The target is a DUF3455 domain-containing protein from Gluconacetobacter.

Target sequence: MLSMTGIIIAITSMAGVSATFGQEADHASGKPLLEVRAVGAQIYQCKETDSDGLKWMLREPIATLVDGGRTIGTHSRGPTWKIEDGSSVEGRVLSASTGHSTGNIPESHLAITRNNGRGRLAKATMIERINTNGGMPPSSCSVAGALLAVPYTATYIFRQ

Starting minibinder sequence: LENMGLTKEEARQVGPDLVRQYVAKLQERARKAGKGPGAKPSPEEVRRLMRELGFPPAFIRDLSLYLDEVLAE

In silico complex, binder last:
């Protein structure tokens, strides 16, 4: 019977190494304050660009933030995240992954540029966007000013 | 919503809240135009906003399941 003993040993080694490596690669040194799922859409507008002609340019998200199956907030233009305890943050993209080849927007890290209100987001300094699904527009557009809403989901982690 | 990886129960929780966001956007547009608060938008006005924003027809159909519930609030 079986190579099962060898598989168990390999699994133990793989789990230890993989978990540590992946966590260190998250670029996150801060304590997680809140993790939510966003469900909604990325709204694009067709705009003339300097070098590539008309392209879908991101205008704004419209998304609901969900924790444990319960809506706790919204994600909107800014980009802004606002939750029910009255706290909110605005962010700016620092880095984004290049592995989004299936219609998914990139995973990314954002710096928080403004904190408002008291509550769970008051001390957040960084946001990670992970587990992205959907949200990518087609490669080009033909009618300047046209709008396109592309449905998406993602996980946002807020860190101190 | 289910084709975005949500369970049926998650969709029932999230769908109404997405519709509330679109209703709020319509009300904000009316306020910025200097109109006082009027009647709630009709289901057709909300669907028109979603088409104007460029949503796929299937997504509009899925969210339409929640329009009567939200607009009765």
């Amino acid at each position: 019977m079986l190579s099962m003993t060898g598989i168990i040993i390999a699994i133990t080694s793989m789990a230890g190494v993989s978990a540590t490596f992946g966590q260190e690669a998250d670029h996150a040194s801060g304590k997680p304050l809140l993790e939510v799922r966003a469900v909604g859409a990325q709204i694009y507008q067709c705009k003339e660009t300097d070098s590539d002609g008309l392209k879908w340019m991101l205008r704004e998200p419209i998304a609901t933030l969900v924790d444990g199956g319960r809506t706790i907030g919204t994600h909107s233009r800014g980009p802004t995240w606002k939750i029910e305890d009255g706290s909110s943050v605005e962010g700016r993209v620092l880095s984004a992954s290049t592995g989004h080849s299936t219609g998914n927007i990139p995973e990314s890290h954002l710096a928080i540029t403004r904190n408002n209100g008291r509550g769970r987001l008051a001390k957040a300094t960084m946001i990670e966007r992970i587990n992205t699904n959907g949200g990518m527009p087609p490669s080009s557009c033909s009618v300047a000013g046209a709008l396109l809403a592309v449905p998406y989901t993602a996980t946002y982690i807020f860190r101190q | 919503l289910e084709n975005m990886g949500l369970t049926k129960e998650e969709a029932r929780q999230v769908g109404p809240d997405l519709v509330r966001q679109y209703v709020a956007k319509l009300q904000e547009r009316a306020r910025k135009a200097g109109k006082g608060p009027g009647a709630k938008p009709s289901p057709e006005e909300v669907r028109r906003l979603m088409r104007e924003l460029g949503f796929p027809p299937a997504f509009i159909r899925d969210l339409s399941l929640y329009l009567d519930e939200v607009l009765a609030e």

All structures and binding outcomes here are computational estimates, and none has been measured.

Problem: The starting binder is the reference, the best design so far. What does D17->T/L18->I do to it?

Solution: Computed binding goes down sharply, and the mutant cannot be placed reliably on the target. In the reference, D17 hydrogen-bonds to target T71 and L18 rests against target V39. Both replacements branch close to the backbone, which may suit the first helix poorly, but their effects cannot be separated.

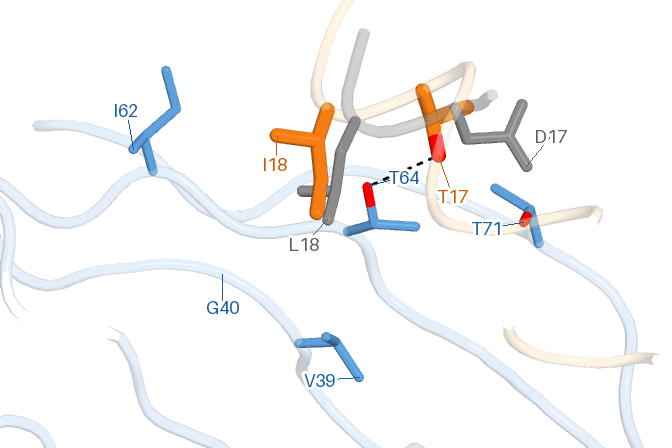
D17->T/L18->I near target V39, I62, T64 and T71, with old side chains gray, new ones orange and target residues blue. Dashes in these pictures mark polar contacts in a single prediction; only those that persist from model to model count as bonds in the text.

Problem: How does Q21->T/E52->R compare with the reference?

Solution: Predicted binding is essentially unchanged, so the reference stays. Q21 lies against target I62 and T74 and hydrogen-bonds to target T64 and the A63 backbone, whereas the shorter threonine only grazes this patch. Position 52 brushes target L147 either way. Binder L53 gains contact with target I43, perhaps offsetting the loss.

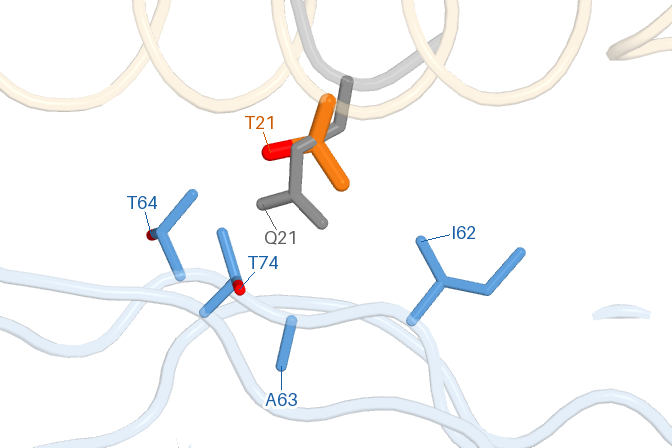
Q21->T beside target I62, A63, T64 and T74.

Problem: What happens with P56->Y?

Solution: The modelled interaction gets much weaker, with no dependable binding position. P56, in the loop after the second helix, sits against target P151. Tyrosine may be too bulky here, and it also gives up proline's restraint on the loop.

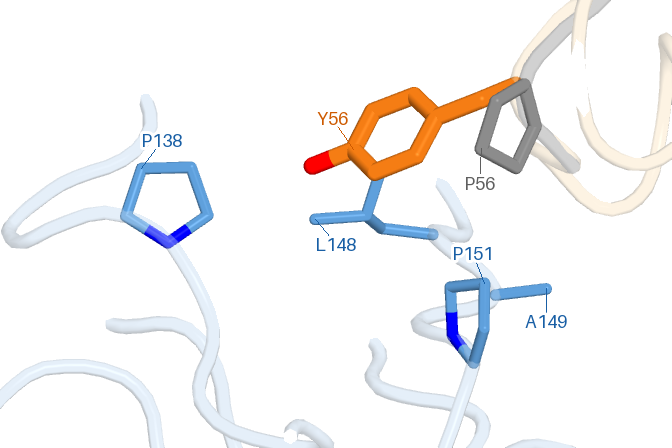
P56->Y near target L148, A149 and P151.

Problem: What is the effect of Y22->D/F55->R?

Solution: This mutant is predicted to bind far more weakly, and its placement is uncertain. Y22 covers target I62, and F55 covers target A41, I43 and A149. Charges probably suit these nonpolar surfaces badly, though either mutation could account for the drop.

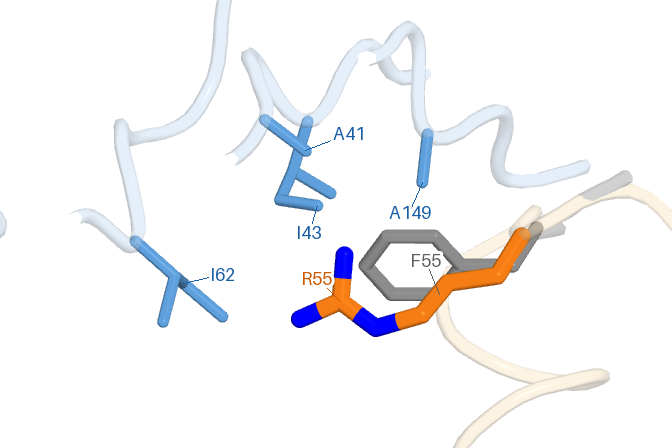
F55->R laid onto the reference pose, with target A41, I43, I62 and A149.

Problem: How does K25->R/P43->K fare?

Solution: Predicted binding is improved, and this mutant becomes the reference. Like the lysine, R25 forms a salt bridge with target E60 and touches target I62, close to the like-charged target R59. Binder position 43 has no lasting target contact before or after. The contacts do not explain the gain, and neither mutation can be credited alone.

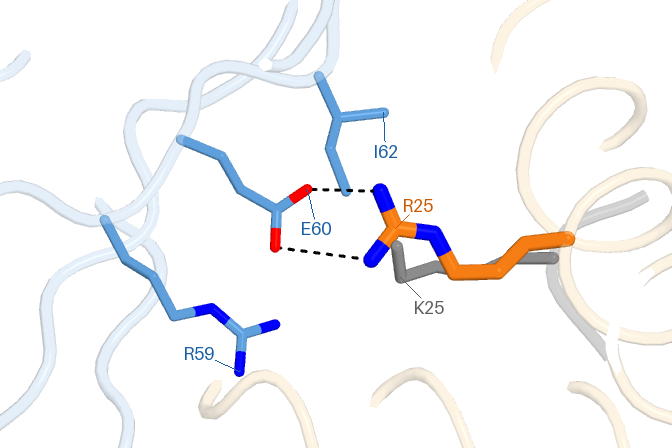
K25->R with target R59, E60 and I62.

Problem: What does P16->K do?

Solution: Computed binding goes up, and K16 is carried forward. Neither residue makes steady contact with the target, but removing proline may let the first helix settle differently. Binder D17 switches its hydrogen bond from target T71 to T64, and binder M4 gains a backbone hydrogen bond with target R37. Binder E10 trades its salt bridge to that arginine for contact with target G69.

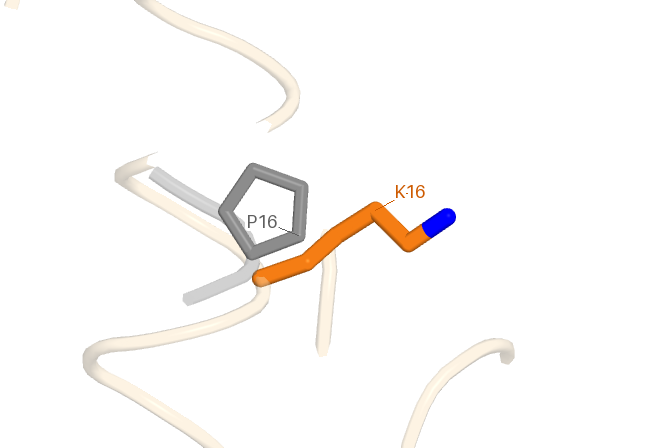
P16->K, with no target residue close enough to draw.

Problem: What follows from L6->V/R25->A?

Solution: Predicted binding is greatly reduced, and no reliable complex emerges. L6 reaches target V39, while R25 pairs with target E60. Valine has less reach and alanine cannot form a salt bridge, so either change could be responsible.

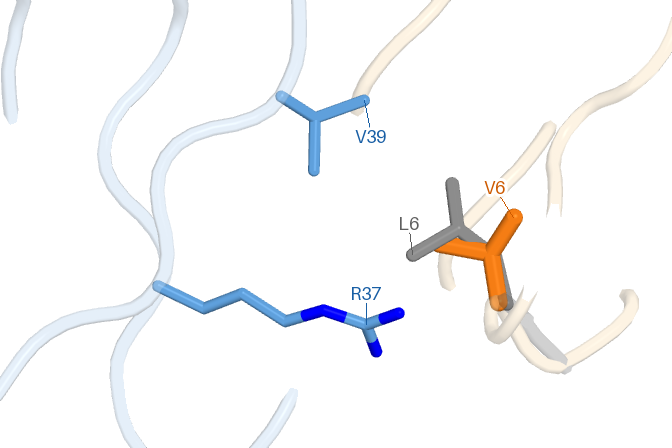
L6->V laid onto the reference pose, near target R37 and V39.

Problem: What about L6->K alone?

Solution: The modelled interaction again gets much weaker, with no trustworthy pose. Lysine puts a charge where leucine meets target V39, near the positive target R37. Together, the two mutants suggest that this loop position needs a nonpolar side chain of leucine's reach.

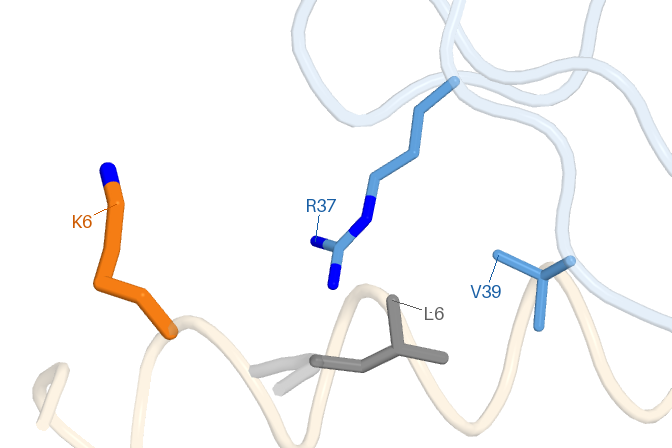
L6->K laid onto the reference pose, near target R37 and V39.

Problem: How does the binder respond to E9->S?

Solution: It is predicted to bind more tightly, and S9 joins the reference. Position 9 has no steady target contact with either side chain, but binder Q13 now hydrogen-bonds to the backbone of target G69 and T71. The benefit seems indirect, perhaps a small adjustment at the start of the first helix.

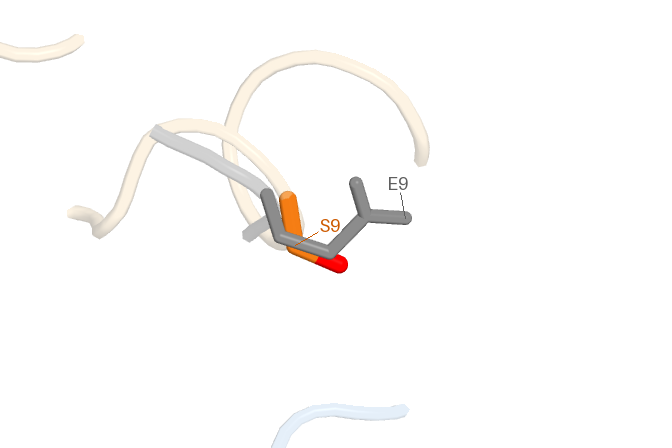
E9->S, with no target residue near enough to show.

Problem: What comes of F59->M?

Solution: Computed binding goes down steeply. Methionine in the third helix still touches target P151, as phenylalanine does, so lost contact is not the explanation. A flat, rigid aromatic ring may fit against proline better than a flexible chain does.

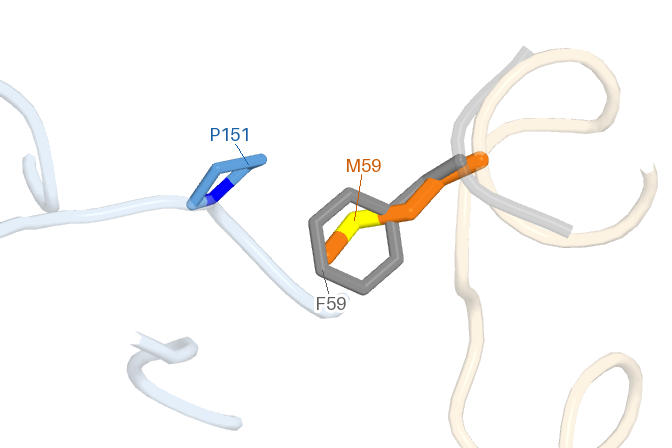
F59->M beside target P151.

Problem: What is the result of D17->L?

Solution: Predicted binding is much reduced, and the mutant finds no convincing position. D17 touches and hydrogen-bonds to target T64, a bond that leucine's side chain cannot make. Since the earlier mutant with polar T17 also fares badly, polarity alone may not be enough, although that mutant changes L18 too.

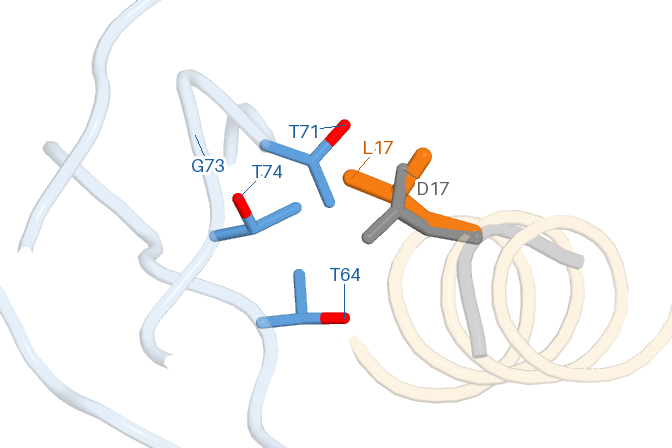
D17->L near target T64, T71, G73 and T74.

Problem: What does G54->N change?

Solution: The modelled interaction stays about as strong, and G54 is kept. Asparagine preserves the backbone-to-backbone hydrogen bond with target A149, adds a bond to the target L147 backbone and touches target L148. Binder F55, however, loses contact with target I43, so gains and losses may cancel.

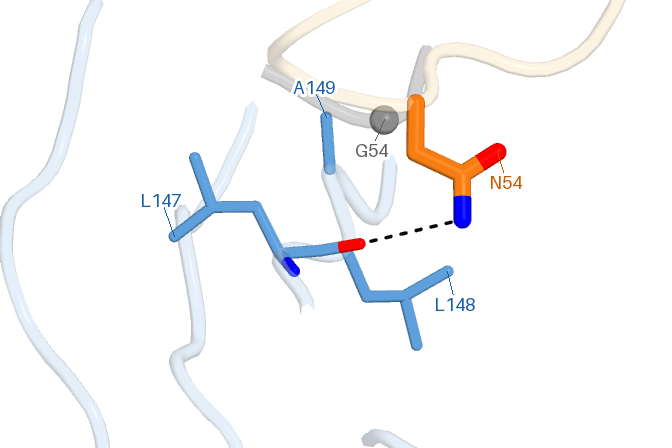
G54->N along target L147, L148 and A149.

Problem: How does E10->Y turn out?

Solution: The mutant is predicted to bind much more weakly, and where it sits is unclear. E10 lies against G69 in a target loop. A large aromatic ring may not fit so close to the target's backbone.

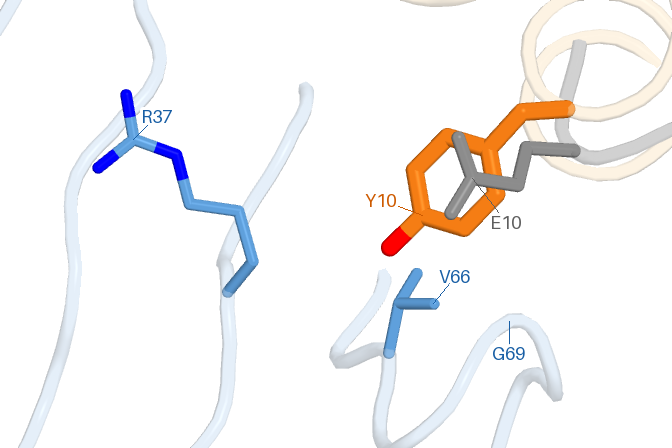
E10->Y near target R37, V66 and G69.

Problem: What happens with E52->N?

Solution: Computed binding goes down, though less drastically. Both side chains only skim target L147, so the contacts offer no explanation. Glutamate and the arginine tolerated earlier both favor helices more than asparagine does, which hints at an effect on the second helix.

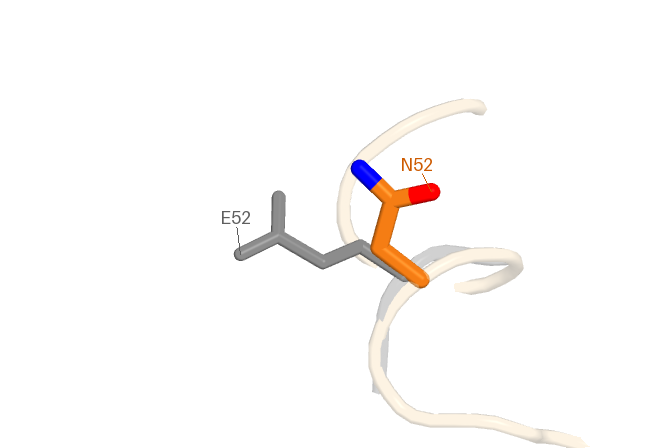
E52->N, with no target residue within drawing range.

Problem: What is the effect of Q21->M?

Solution: The modelled interaction gets far weaker. Methionine touches target I62, A63, T64 and T74 but lacks glutamine's hydrogen bonds. Binder D17 regains target T71 and binder L18 meets target T64, while binder Q13 loses its bonds to target G69 and T71 and binder V14 leaves target T64. Because the mutant with T21 holds level without glutamine's bonds, the likelier trouble is a long nonpolar side chain disturbing how the helix sits.

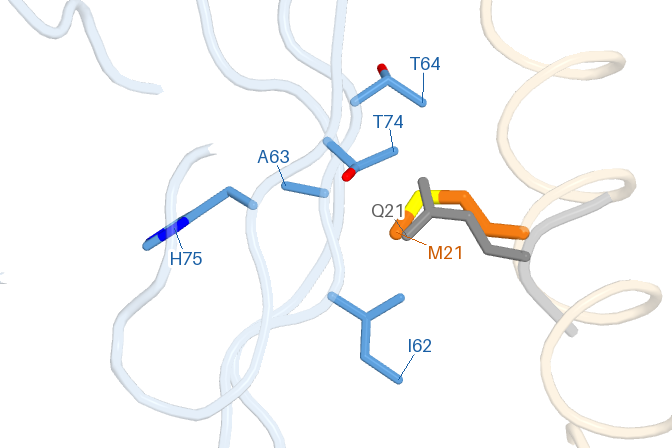
Q21->M among target I62, A63, T64 and T74.

Problem: How does Q21->P/R25->K compare?

Solution: Predicted binding is heavily reduced, with no credible pose. Proline cannot reproduce Q21's hydrogen bonds to target A63 and T64, and it probably distorts the helix. It is the likelier cause, since lysine at position 25 pairs with target E60 in the starting design, but the two mutations are not tested separately.

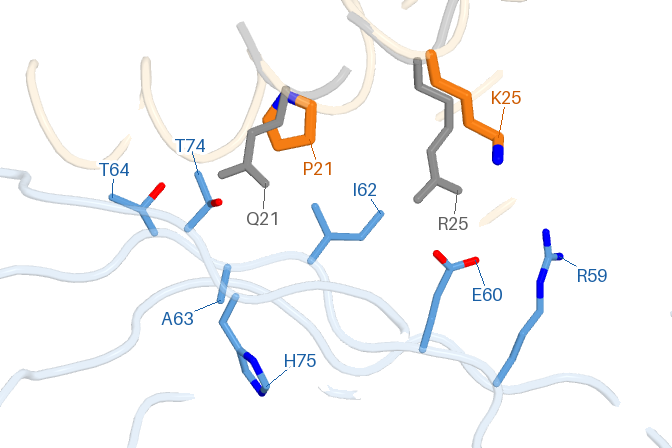
Q21->P/R25->K laid onto the reference pose, with target E60, I62, A63 and T64.

Problem: What does Y22->L/L53->N do?

Solution: Computed binding goes up, making this the new reference. L22 keeps tyrosine's contact with target I62, and N53 keeps the backbone hydrogen bond with target A149. Binder L18 now reaches target I62 and binder R25 bonds to the target P61 backbone, while binder F55 loses target A41 and I43. A closer fit around target I62 may outweigh that loss, though the credit cannot be divided between the mutations.

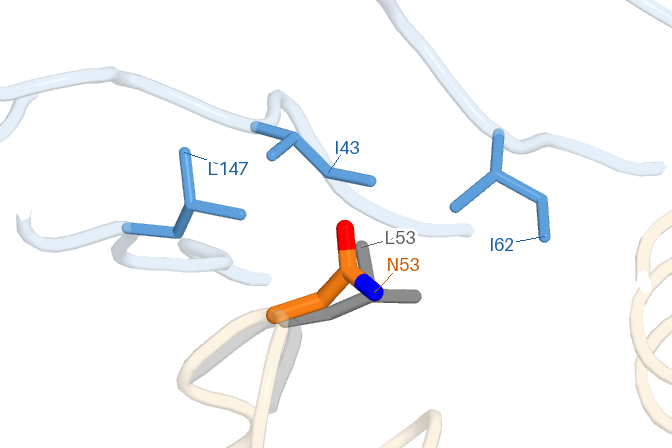
L53->N with target I43, I62 and L147.

This last mutant is the best design overall. It carries E9->S/P16->K/Y22->L/K25->R/P43->K/L53->N, has a confidently modelled interface and is predicted to bind much more tightly than the starting binder.

Final sequence: LENMGLTKSEARQVGKDLVRQLVARLQERARKAGKGPGAKPSKEEVRRLMRENGFPPAFIRDLSLYLDEVLAE

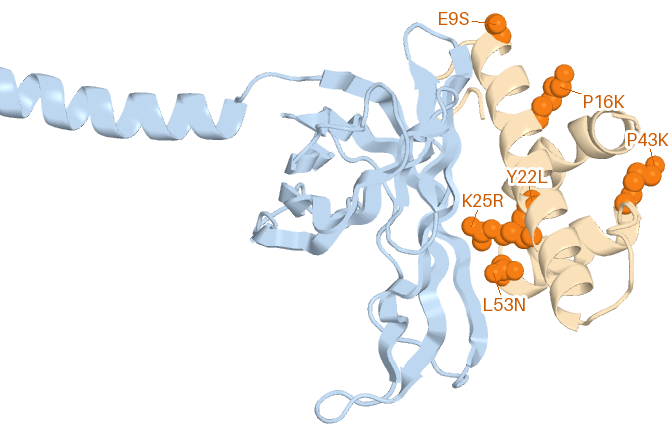
The final complex, with the target pale blue, the binder pale orange and side chains that differ from the start as orange spheres.

The predictions favor a binder that covers the target's exposed strands with well-fitted nonpolar side chains. Binder M4, L6 and V14 gather at target V39, and binder L18 and L22 at target I62. Binder F55 meets target A149, while P56 and an aromatic F59 meet target P151.

Polar contacts complete the favored interface: binder Q13 with the backbone of target G69 and T71, binder D17 and Q21 with target T64, and a positive residue at binder position 25 with target E60. Binder positions 53 and 54 hold target A149 through their backbones, and each tolerates asparagine. Away from direct contact, the predictions prefer serine at binder position 9 and lysine over proline at 16.

In the binder, they argue against lysine at 6, tyrosine at 10 or 56, leucine at 17, methionine at 21 or 59, and asparagine at 52. Less certainly, because the evidence comes from paired mutations, they also discourage proline at 21 and charges at 22 or 55.